# Shaping a minibinder against a YigZ family protein

A surface that mixes nonpolar patches with charged side chains poses a double problem: a binder has to cover the oily parts closely without stranding charges away from water. The largely helical site considered here, on a YigZ family protein, was such a surface.

Target sequence: MTLDAYITVRKDAQAEMEIKRSRFISAVFAVKTEEEAEAHIQRVRKQHWKANHNCFAYIIGKKQEIQKASDDGEPSGTAGVPMLEVLKKRGVCNVLVLVTRYFGGIKLGAGGLIRAYAHAASHGLNAAEVIRQVPADEWSVTVDYHLSGTLENKLHGSIYPLKDVRYSDKVTFILYSNQSDSEAFVDWMTNLTSAKAVIKKTSTLYLQEPVPNPGKQPDDSL

Starting minibinder, 65 residues: RRRRRRRLAAALLRVFLDFYDENDEAVFRIFKGAFPGEFSDAEDEDEFFDLFDEFFDEFDEEFDE

Computed backbone of the complex, before any changes:
Amino acid sequence: MTLDAYITVRKDAQAEMEIKRSRFISAVFAVKTEEEAEAHIQRVRKQHWKANHNCFAYIIGKKQEIQKASDDGEPSGTAGVPMLEVLKKRGVCNVLVLVTRYFGGIKLGAGGLIRAYAHAASHGLNAAEVIRQVPADEWSVTVDYHLSGTLENKLHGSIYPLKDVRYSDKVTFILYSNQSDSEAFVDWMTNLTSAKAVIKKTSTLYLQEPVPNPGKQPDDSL
Amino acid sequence: RRRRRRRLAAALLRVFLDFYDENDEAVFRIFKGAFPGEFSDAEDEDEFFDLFDEFFDEFDEEFDE
């Protein structure tokens, strides 16, 4: 089965920032459906029932096909749209961002609100850790003991992560390749072992790769 | 006259969302270049954001119904 890579968050997270005495509490959730997103929205709004605003944006689907945003009583276009744009620019899917605001008595103005919600959404995403889910194959490569030392040295310098080494009557290496590299991996392993290795694909999975944060972190310049 | 300022406010918002993740100085320079008639007199980031906010504060009252 061929899977598509996608960008999402590693974990649910919460973050907080203060701007002109207003508290902005961002809560980020991994979600697979709009029903899951709505459940989190209802729960957070109940939890923060005293807050002035509980704004949100979400994107669901590997092609970002489902997008929704809410200003929740902020001036039109000052909260939901900025947060949704952050999600779009980070390229994420299956992510809900909620930002709860407790008004601190100092007005931010429209530009200040737009910036605050964009920064709060980005801050929350950083806390949740944006990652790329990359399709991968897991391999078992079994060789005789006389080949194992050389093979381990070659694997150490390779692009193929070594998960485990198992010793019995022979030596078995458990390895990963990105699915895009699997044909090259088999060719390389076959040549390296003179076709004496027993190579088996044991499963398919996603491996997580870090996604570099944008060059400018929102909270660095506040 | 208010229709033209409303259209300008919408344009400002669309451009701002393209650069929301830039620092204050970068946003200021971008907008000063892109909208010189509106922001040429701003001398620093603080004056820029004050002017930017005024475009939206004026129109928010008309849309609060």
């Amino acid at each position: 089965m061929t899977l598509d890579a996608y960008i999402t968050v590693r974990k649910d997270a919460q973050a907080e920032m203060e701007i002109k005495r207003s508290r902005f509490i961002s809560a980020v959730f991994a979600v697979k459906t709009e029903e899951e997103a709505e459940a989190h929205i209802q729960r957070v709004r109940k939890q923060h029932w005293k807050a002035n605003h509980n704004c949100f944006a979400y994107i669901i689907g590997k092609k970002q096909e489902i997008q929704k945003a809410s200003d929740d009583g902020e001036p039109s276009g000052t909260a939901g749209v900025p947060m949704l744009e952050v999600l779009k620019k980070r390229g994420v899917c299956n992510v809900l961002v909620l930002v709860t605001r407790y008004f601190g008595g100092i007005k931010l103005g429209a530009g200040g609100l737009i910036r605050a919600y964009a920064h709060a959404a980005s801050h929350g995403l950083n806390a949740a850790e944006v990652i790329r889910q990359v399709p991968a194959d897991e391999w078992s490569v079994t060789v005789d003991y006389h080949l194992s030392g050389t093979l381990e040295n070659k694997l150490h310098g390779s692009i193929y992560p070594l998960k485990d080494v198992r010793y019995s009557d022979k030596v078995t290496f458990i390895l990963y390749s990105n699915q895009s590299d699997s044909e090259a991996f088999v060719d390389w392993m076959t040549n390296l072992t003179s076709a004496k290795a027993v190579i088996k694909k044991t499963s398919t999975l996603y491996l997580q790769e870090p996604v570099p944060n944008p060059g400018k972190q929102p909270d660095d310049s506040l | 006259r208010r229709r033209r300022r409303r259209r300008l406010a919408a344009a400002l918002l669309r451009v701002f969302l393209d650069f929301y993740d830039e620092n204050d100085e970068a946003v200021f320079r971008i907008f000063k270049g892109a909208f010189p008639g509106e922001f040429s007199d701003a001398e620093d980031e603080d004056e820029f954001f004050d002017l930017f906010d005024e475009f939206f504060d004026e129109f928010d009252e008309e849309f609060d119904e």

All structures and all gains or losses in binding came from calculation, not from experiment. The starting design, which had no reliably modelled position on the target, served as the first running best. Each mutant was built by changing residues of the running best and was then compared with it.

1. The mutant F16A, L17S, A26V, F56E was predicted to weaken binding. It removed large nonpolar side chains from the binder's first and third helices and slightly enlarged one in the second. Neither design could be placed on the target with confidence, so contacts offered no explanation.

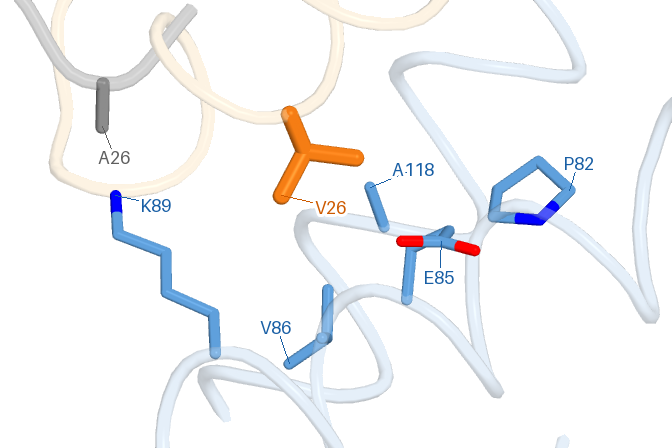
A26V near target Pro82, Glu85, Val86, Lys89 and Ala118, with the old binder laid onto the new pose; close-ups show old side chains in gray, new ones in orange and target residues in blue. Dashes in these pictures mark polar contacts in a single prediction; a bond that most other predictions lack is treated as absent in the text.

2. Combining F16N, L17V, F19R and F52I was disfavored by the calculation. Two rings in the binder's first helix became polar groups, and one in the third became aliphatic. The binding mode remained unresolved, as did the cause.

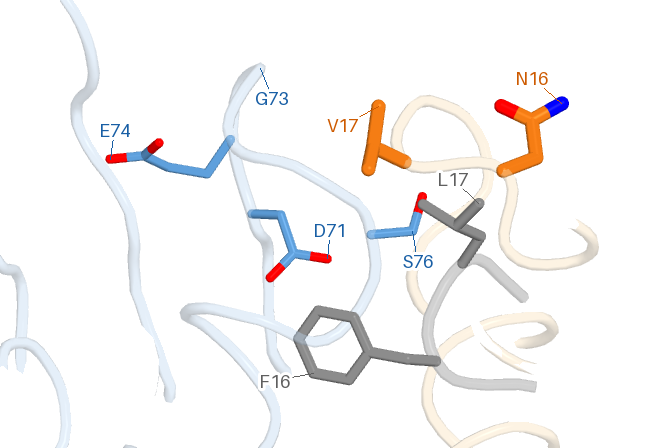
L17V and F16N near target Asp71, Gly73, Glu74 and Ser76, with the old binder laid onto the new pose.

3. F16L, D18I, D57L and D60E together were predicted to diminish binding. Trading acids for nonpolar side chains in the first and third helices, while shrinking binder Phe16, produced no dependable interface to interpret.

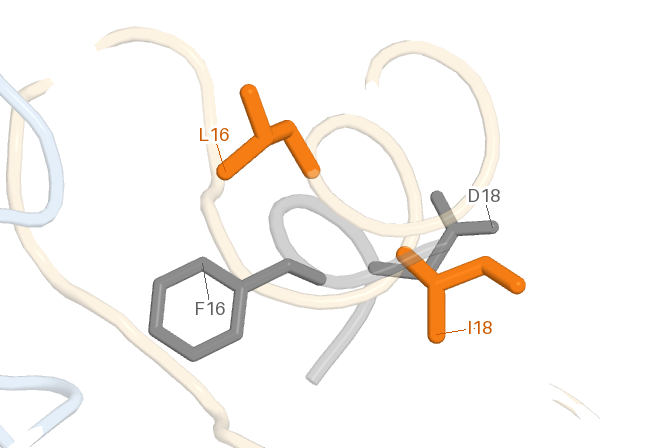
F16L and D18I, with the old binder laid onto the new pose and no target residue near enough to draw.

4. The changes L17Q, Y20F, N23Q and F52L were predicted to weaken binding. The binder's first helix gained an amide and lost a hydroxyl, but its placement stayed uncertain, and no single change could be blamed.

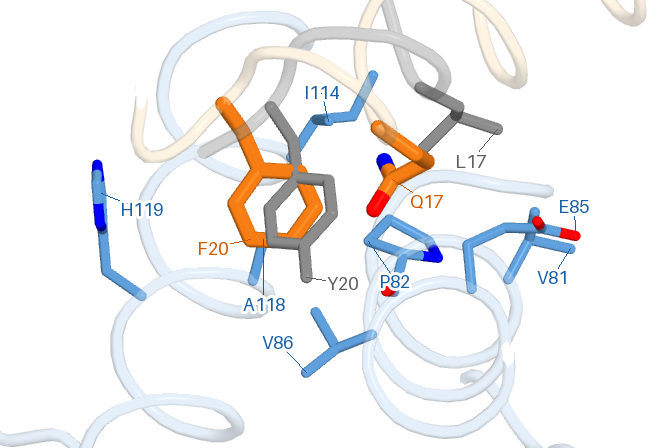
Y20F and L17Q near target Val81, Pro82, Glu85, Val86 and Ala118.

5. A mutant carrying F19D, D24Q, F49Y and D60W was disfavored. Its changes reached all three helices and put a large ring in a loop, again without yielding trustworthy contacts. The starting design remained the running best.

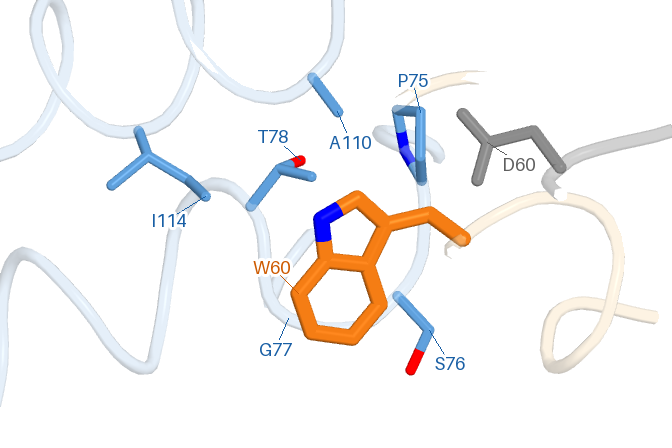
D60W near target Pro75, Ser76, Gly77, Ala110 and Ile114.

6. The pair F19A and D21E, both in the first helix, was predicted to boost binding. A defined complex now emerged, in which binder Glu21 hydrogen-bonded to target Ser122 and binder Ala19 grazed target Lys89. Glutamate reaches one carbon farther than aspartate, which may have allowed that bond, although removing the ring could also have helped. Both changes were carried forward.

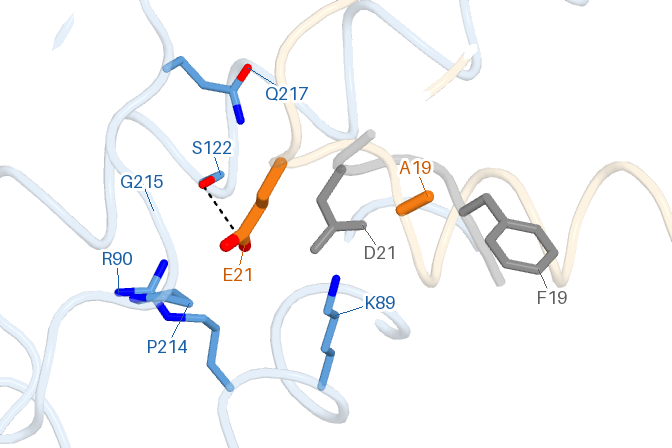
D21E and F19A near target Lys89, Arg90, Ser122 and Pro214.

7. F16L with Y20Q was predicted to weaken binding greatly. In the running best, binder Phe16 had rested against target Ile114 and Arg115, while binder Tyr20 had covered target Val86, Ala118, His119 and Ser122. The mutant had no clear placement, suggesting that at least one of these first-helix rings supplied a broad surface that its replacement could not match.

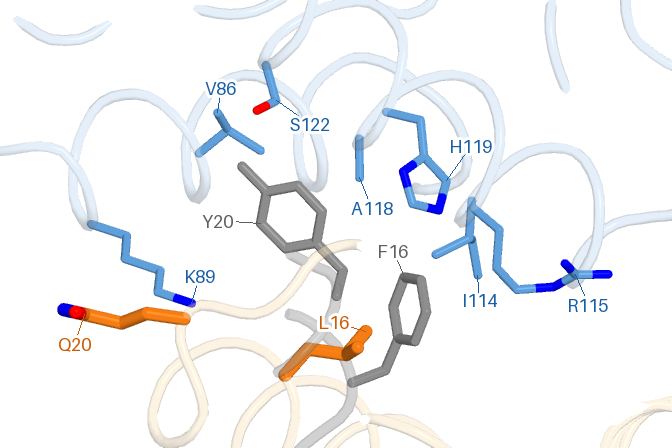
Y20Q and F16L laid onto the earlier pose, near target Val86, Ile114, Arg115 and His119.

8. The set L17Y, Y20T, F49Q and D64Y was strongly disfavored. Binder Leu17 had lain against target Pro82 and Glu85, and Phe49, in the binder's third helix, against target Arg115; binder Asp64 had only brushed target Pro75. The complex became uncertain, perhaps because rings were lost at binder positions 20 and 49, or because tyrosine crowded position 17.

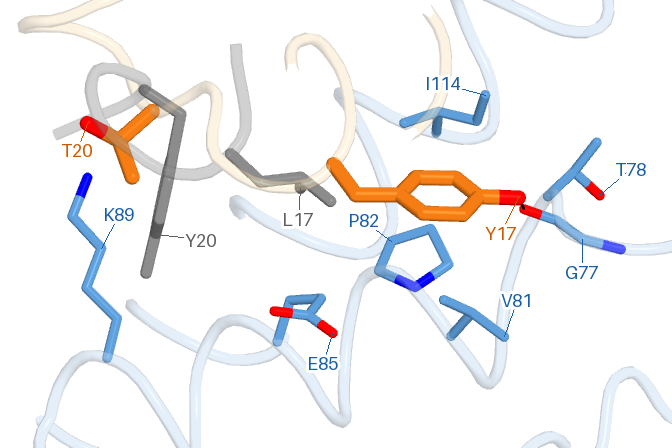
L17Y and Y20T near target Val81, Pro82, Glu85 and Lys89.

9. Introducing E21W, D57L, F63I and E65L was predicted to diminish binding. Binder Glu21 had hydrogen-bonded to target Ser122, and binder Asp57 to the backbone of target Ala110, whereas the two tail residues had no lasting partners. Neither tryptophan nor leucine can accept hydrogen bonds as a carboxylate does, which may explain why no reliable complex remained.

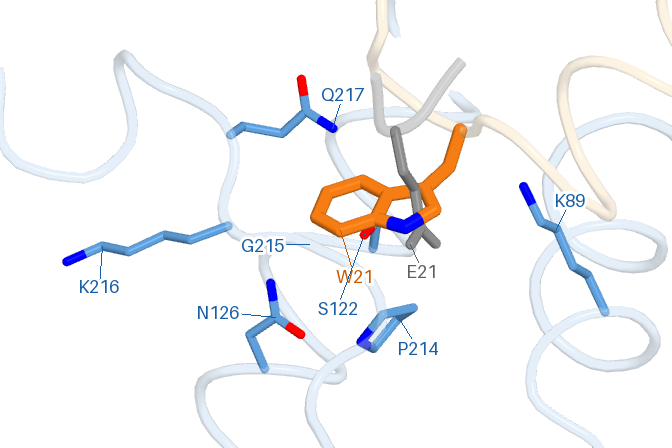
E21W laid onto the earlier pose, near target Lys89, Ser122, Asn126 and Pro214.

10. The mutant L17V, D18I, Y20F, E62Y was predicted to strengthen binding greatly. Binder Val17 met target Glu85, Val86 and Lys89, where leucine had met Pro82 and Glu85. Binder Phe20 kept the tyrosine's partners, so the hydroxyl appeared dispensable. Binder position 18 gave up a backbone hydrogen bond with target Lys89 for a light touch, and binder Tyr62 skimmed target Ser76. Elsewhere, binder Leu13 settled against target Pro82 and Glu85, and binder Glu21 gained a salt bridge to target Lys89, possibly because the neighboring Asp18 no longer competed for it. L17V and Y20F had each appeared in a disfavored mutant, a reminder that a group's outcome need not apply to each member. All four changes were kept.

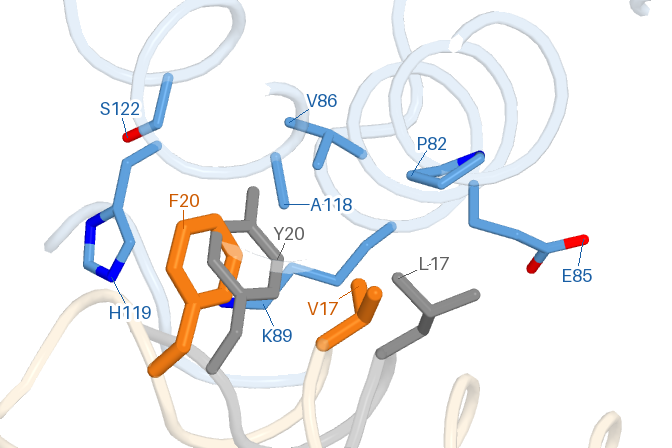
Y20F and L17V near target Glu85, Val86, Lys89, Ala118, His119 and Ser122.

11. F16T, D53Y, F63I and E65V were together predicted to diminish binding sharply. Target Arg115 had been held by both the ring of binder Phe16 and a salt bridge from binder Asp53, which also lay against target Gly111. Arginine offers a flat surface as well as a positive charge, and removing a partner for each plausibly cost the mutant its defined position.

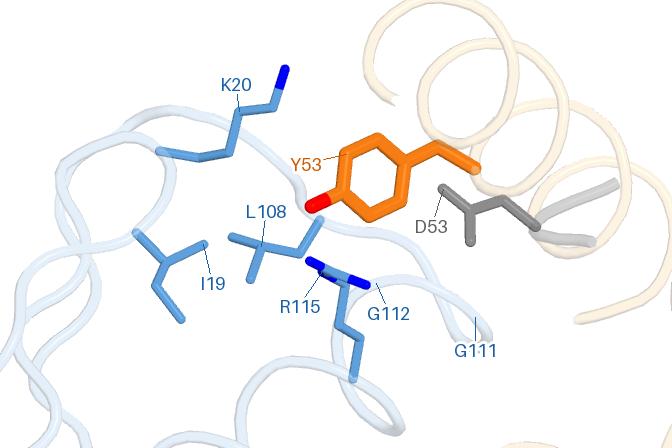
D53Y near target Leu108, Gly111, Gly112 and Arg115.

12. The third-helix changes F49Q and F56Y were heavily disfavored. Binder Phe49 had flanked target Arg115, and binder Phe56 had fitted against target Ala110, Gly111 and Ile114; afterward, no placement was convincing. Alanine and glycine let a ring approach the backbone closely, perhaps leaving little room for a hydroxyl, but losing Phe49 could equally have been responsible.

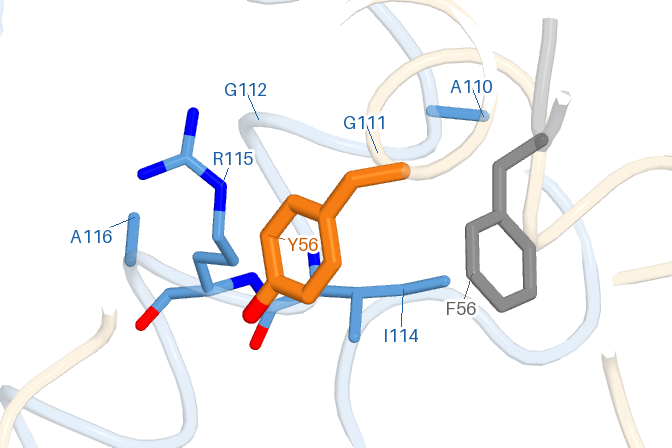
F56Y laid onto the earlier pose, near target Ala110, Gly111, Ile114 and Arg115.

13. Pairing F20Q with F56Y was predicted to weaken binding severely. Glutamine replaced the binder ring that had spanned target Val86, Ala118, His119 and Ser122, and the interface could no longer be resolved. Both changes added polarity where a nonpolar ring had fitted. Because F56Y again came with the loss of another ring, its own cost stayed unknown.

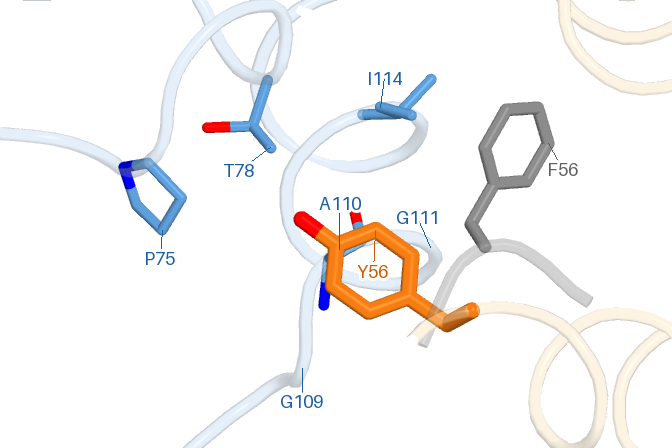
F56Y laid onto the earlier pose, near target Pro75, Thr78, Ala110, Gly111 and Ile114.

14. L13E with Y62L was strongly disfavored by the calculation. Leu13, in the binder's first helix, had nestled against target Val81, Pro82 and Glu85, while binder Tyr62 had made only marginal contact. Placing an acid on a nonpolar patch beside another acid seemed the likelier reason that the binding mode was lost.

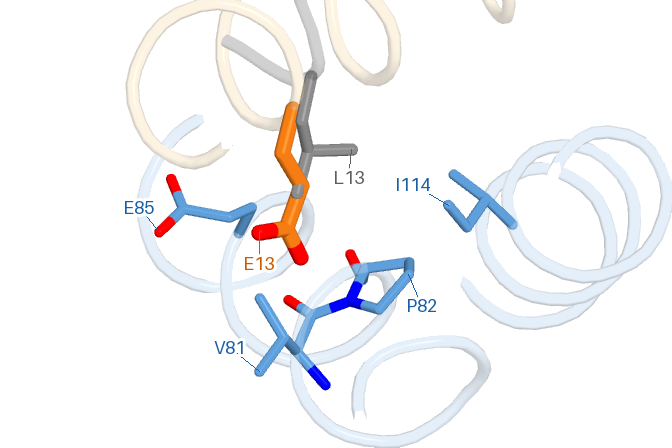
L13E laid onto the earlier pose, near target Val81, Pro82, Glu85 and Ile114.

15. The changes E21Y and D53Q were predicted to diminish binding greatly. Binder Glu21 had formed salt bridges with target Lys89 and Arg90, and binder Asp53 with target Arg115. Both replacements could still make hydrogen bonds, yet the mutant found no secure position, suggesting that negative charge mattered at one or both sites.

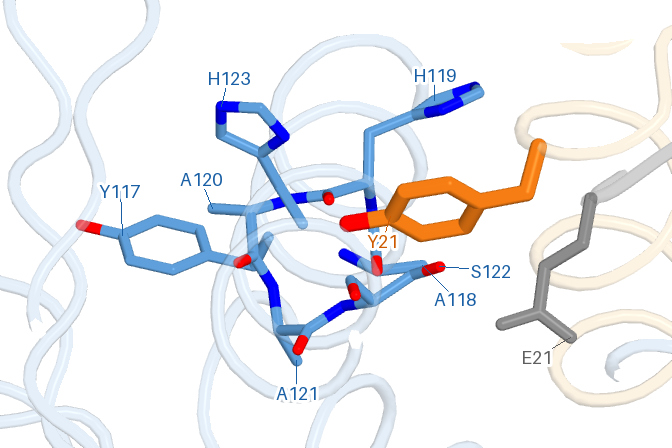
E21Y laid onto the earlier pose, near target Ala118, His119, Ser122 and His123.

16. The first-helix set R5N, A9F, A10M and E22Q was predicted to boost binding. None of the old residues had engaged the target consistently. Now binder Phe9 reached target Gly77 and Ile114, and binder Met10 reached target Val81 and Glu85, probably covering surface that alanine was too short to touch. Binder Gln22 grazed target Gly215 and Gln217, while Asn5 stayed free. Binder Arg14 also gained a salt bridge to target Glu85, and the binder's tail met target Ser76 through Glu61 and a backbone hydrogen bond involving Phe63. All four changes entered the running best.

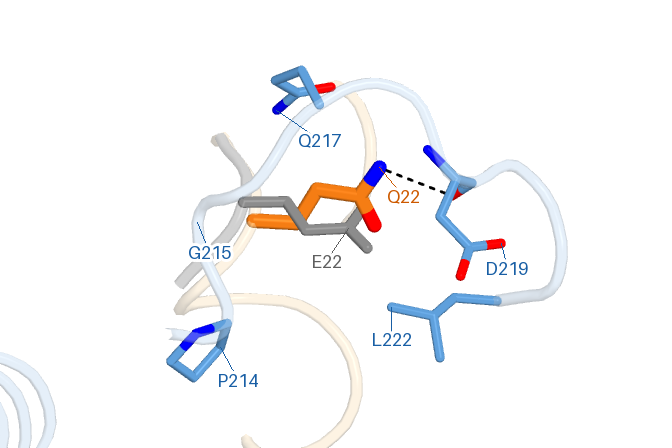
E22Q near target Pro214, Gly215 and Gln217.

17. A mutant with R1S, F20K, E21D and F49Q was predicted to weaken binding greatly. The binder shifted: its Lys20 still met target Ala118, His119 and Ser122 but missed Val86, and its Gln49 left target Arg115. Binder Asp21 touched target Pro218 instead of bonding to Lys89, Arg90 and Ser122, hinting that the acid's length mattered along with its charge. Binder position 1 stayed out of contact, and new contacts by binder Phe16 and Val17 evidently did not compensate.

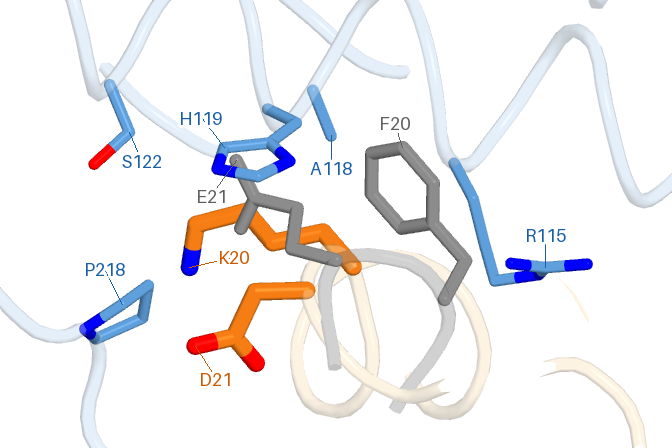
F20K and E21D near target Ala118, His119, Ser122 and Pro218, with the old binder laid onto the new pose.

18. The combination L13N, N23S, F49W and F63L was strongly disfavored. In a shifted complex, binder Asn13 hydrogen-bonded to the backbone of target Gly77 but gave up target Pro82 and Glu85. Binder Leu63 lacked the phenylalanine's backbone bond with target Ser76 and its fit against Gly77 and Val81. Binder Trp49 stayed on target Arg115, binder Ser23 brushed target Lys216, and binder Phe20 slipped off target Val86. The new hydrogen bond apparently could not repay the lost nonpolar contact.

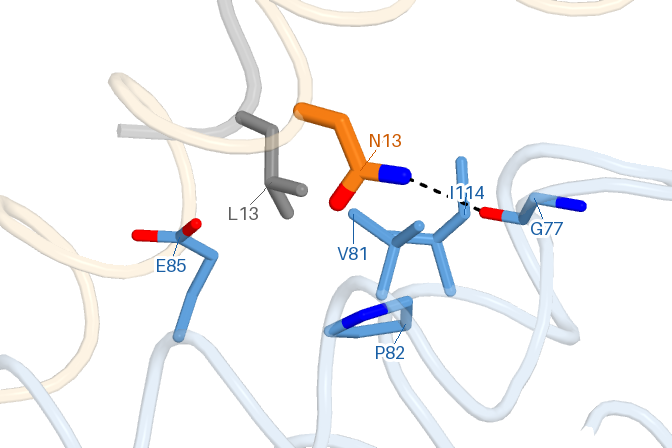
L13N near target Gly77, Val81, Pro82, Glu85 and Ile114.

The best design overall was mutant 16, which accumulated R5N, A9F, A10M, L17V, D18I, F19A, Y20F, D21E, E22Q and E62Y. It had a confidently modelled interface and was predicted to bind far more strongly than the start.

Final sequence: RRRRNRRLFMALLRVFVIAFEQNDEAVFRIFKGAFPGEFSDAEDEDEFFDLFDEFFDEFDEYFDE

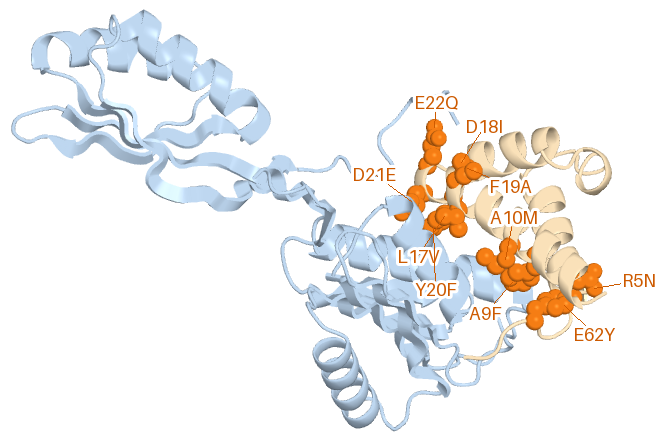
The whole final complex, with the target pale blue, the binder pale orange and side chains that differ from the start as orange spheres.

The predictions favored a nonpolar face along the binder's first helix. Phe9, Met10, Leu13 and Val17 covered the region around target Gly77, Val81, Pro82 and Val86, and an aromatic ring at binder position 20 spanned target Val86, Ala118 and His119. Binder Phe16, Phe49 and Phe52 gathered around target Arg115, while binder Phe56 and Phe63 lay against target Gly111 and Gly77, respectively.

Around that core, they favored complementary polar groups: binder Glu21 for target Lys89, Arg90 and Ser122, binder Asp53 for target Arg115, binder Asp57 for the backbone of target Ala110, and binder Arg14 for target Glu85. Since changes always came in groups, each individual preference remained an inference. The calculations disfavored mutants that made binder position 13 polar, removed the rings at 16, 20 or 49, added a hydroxyl at 56, shortened Glu21, or neutralized the acids at 21, 53 or 57.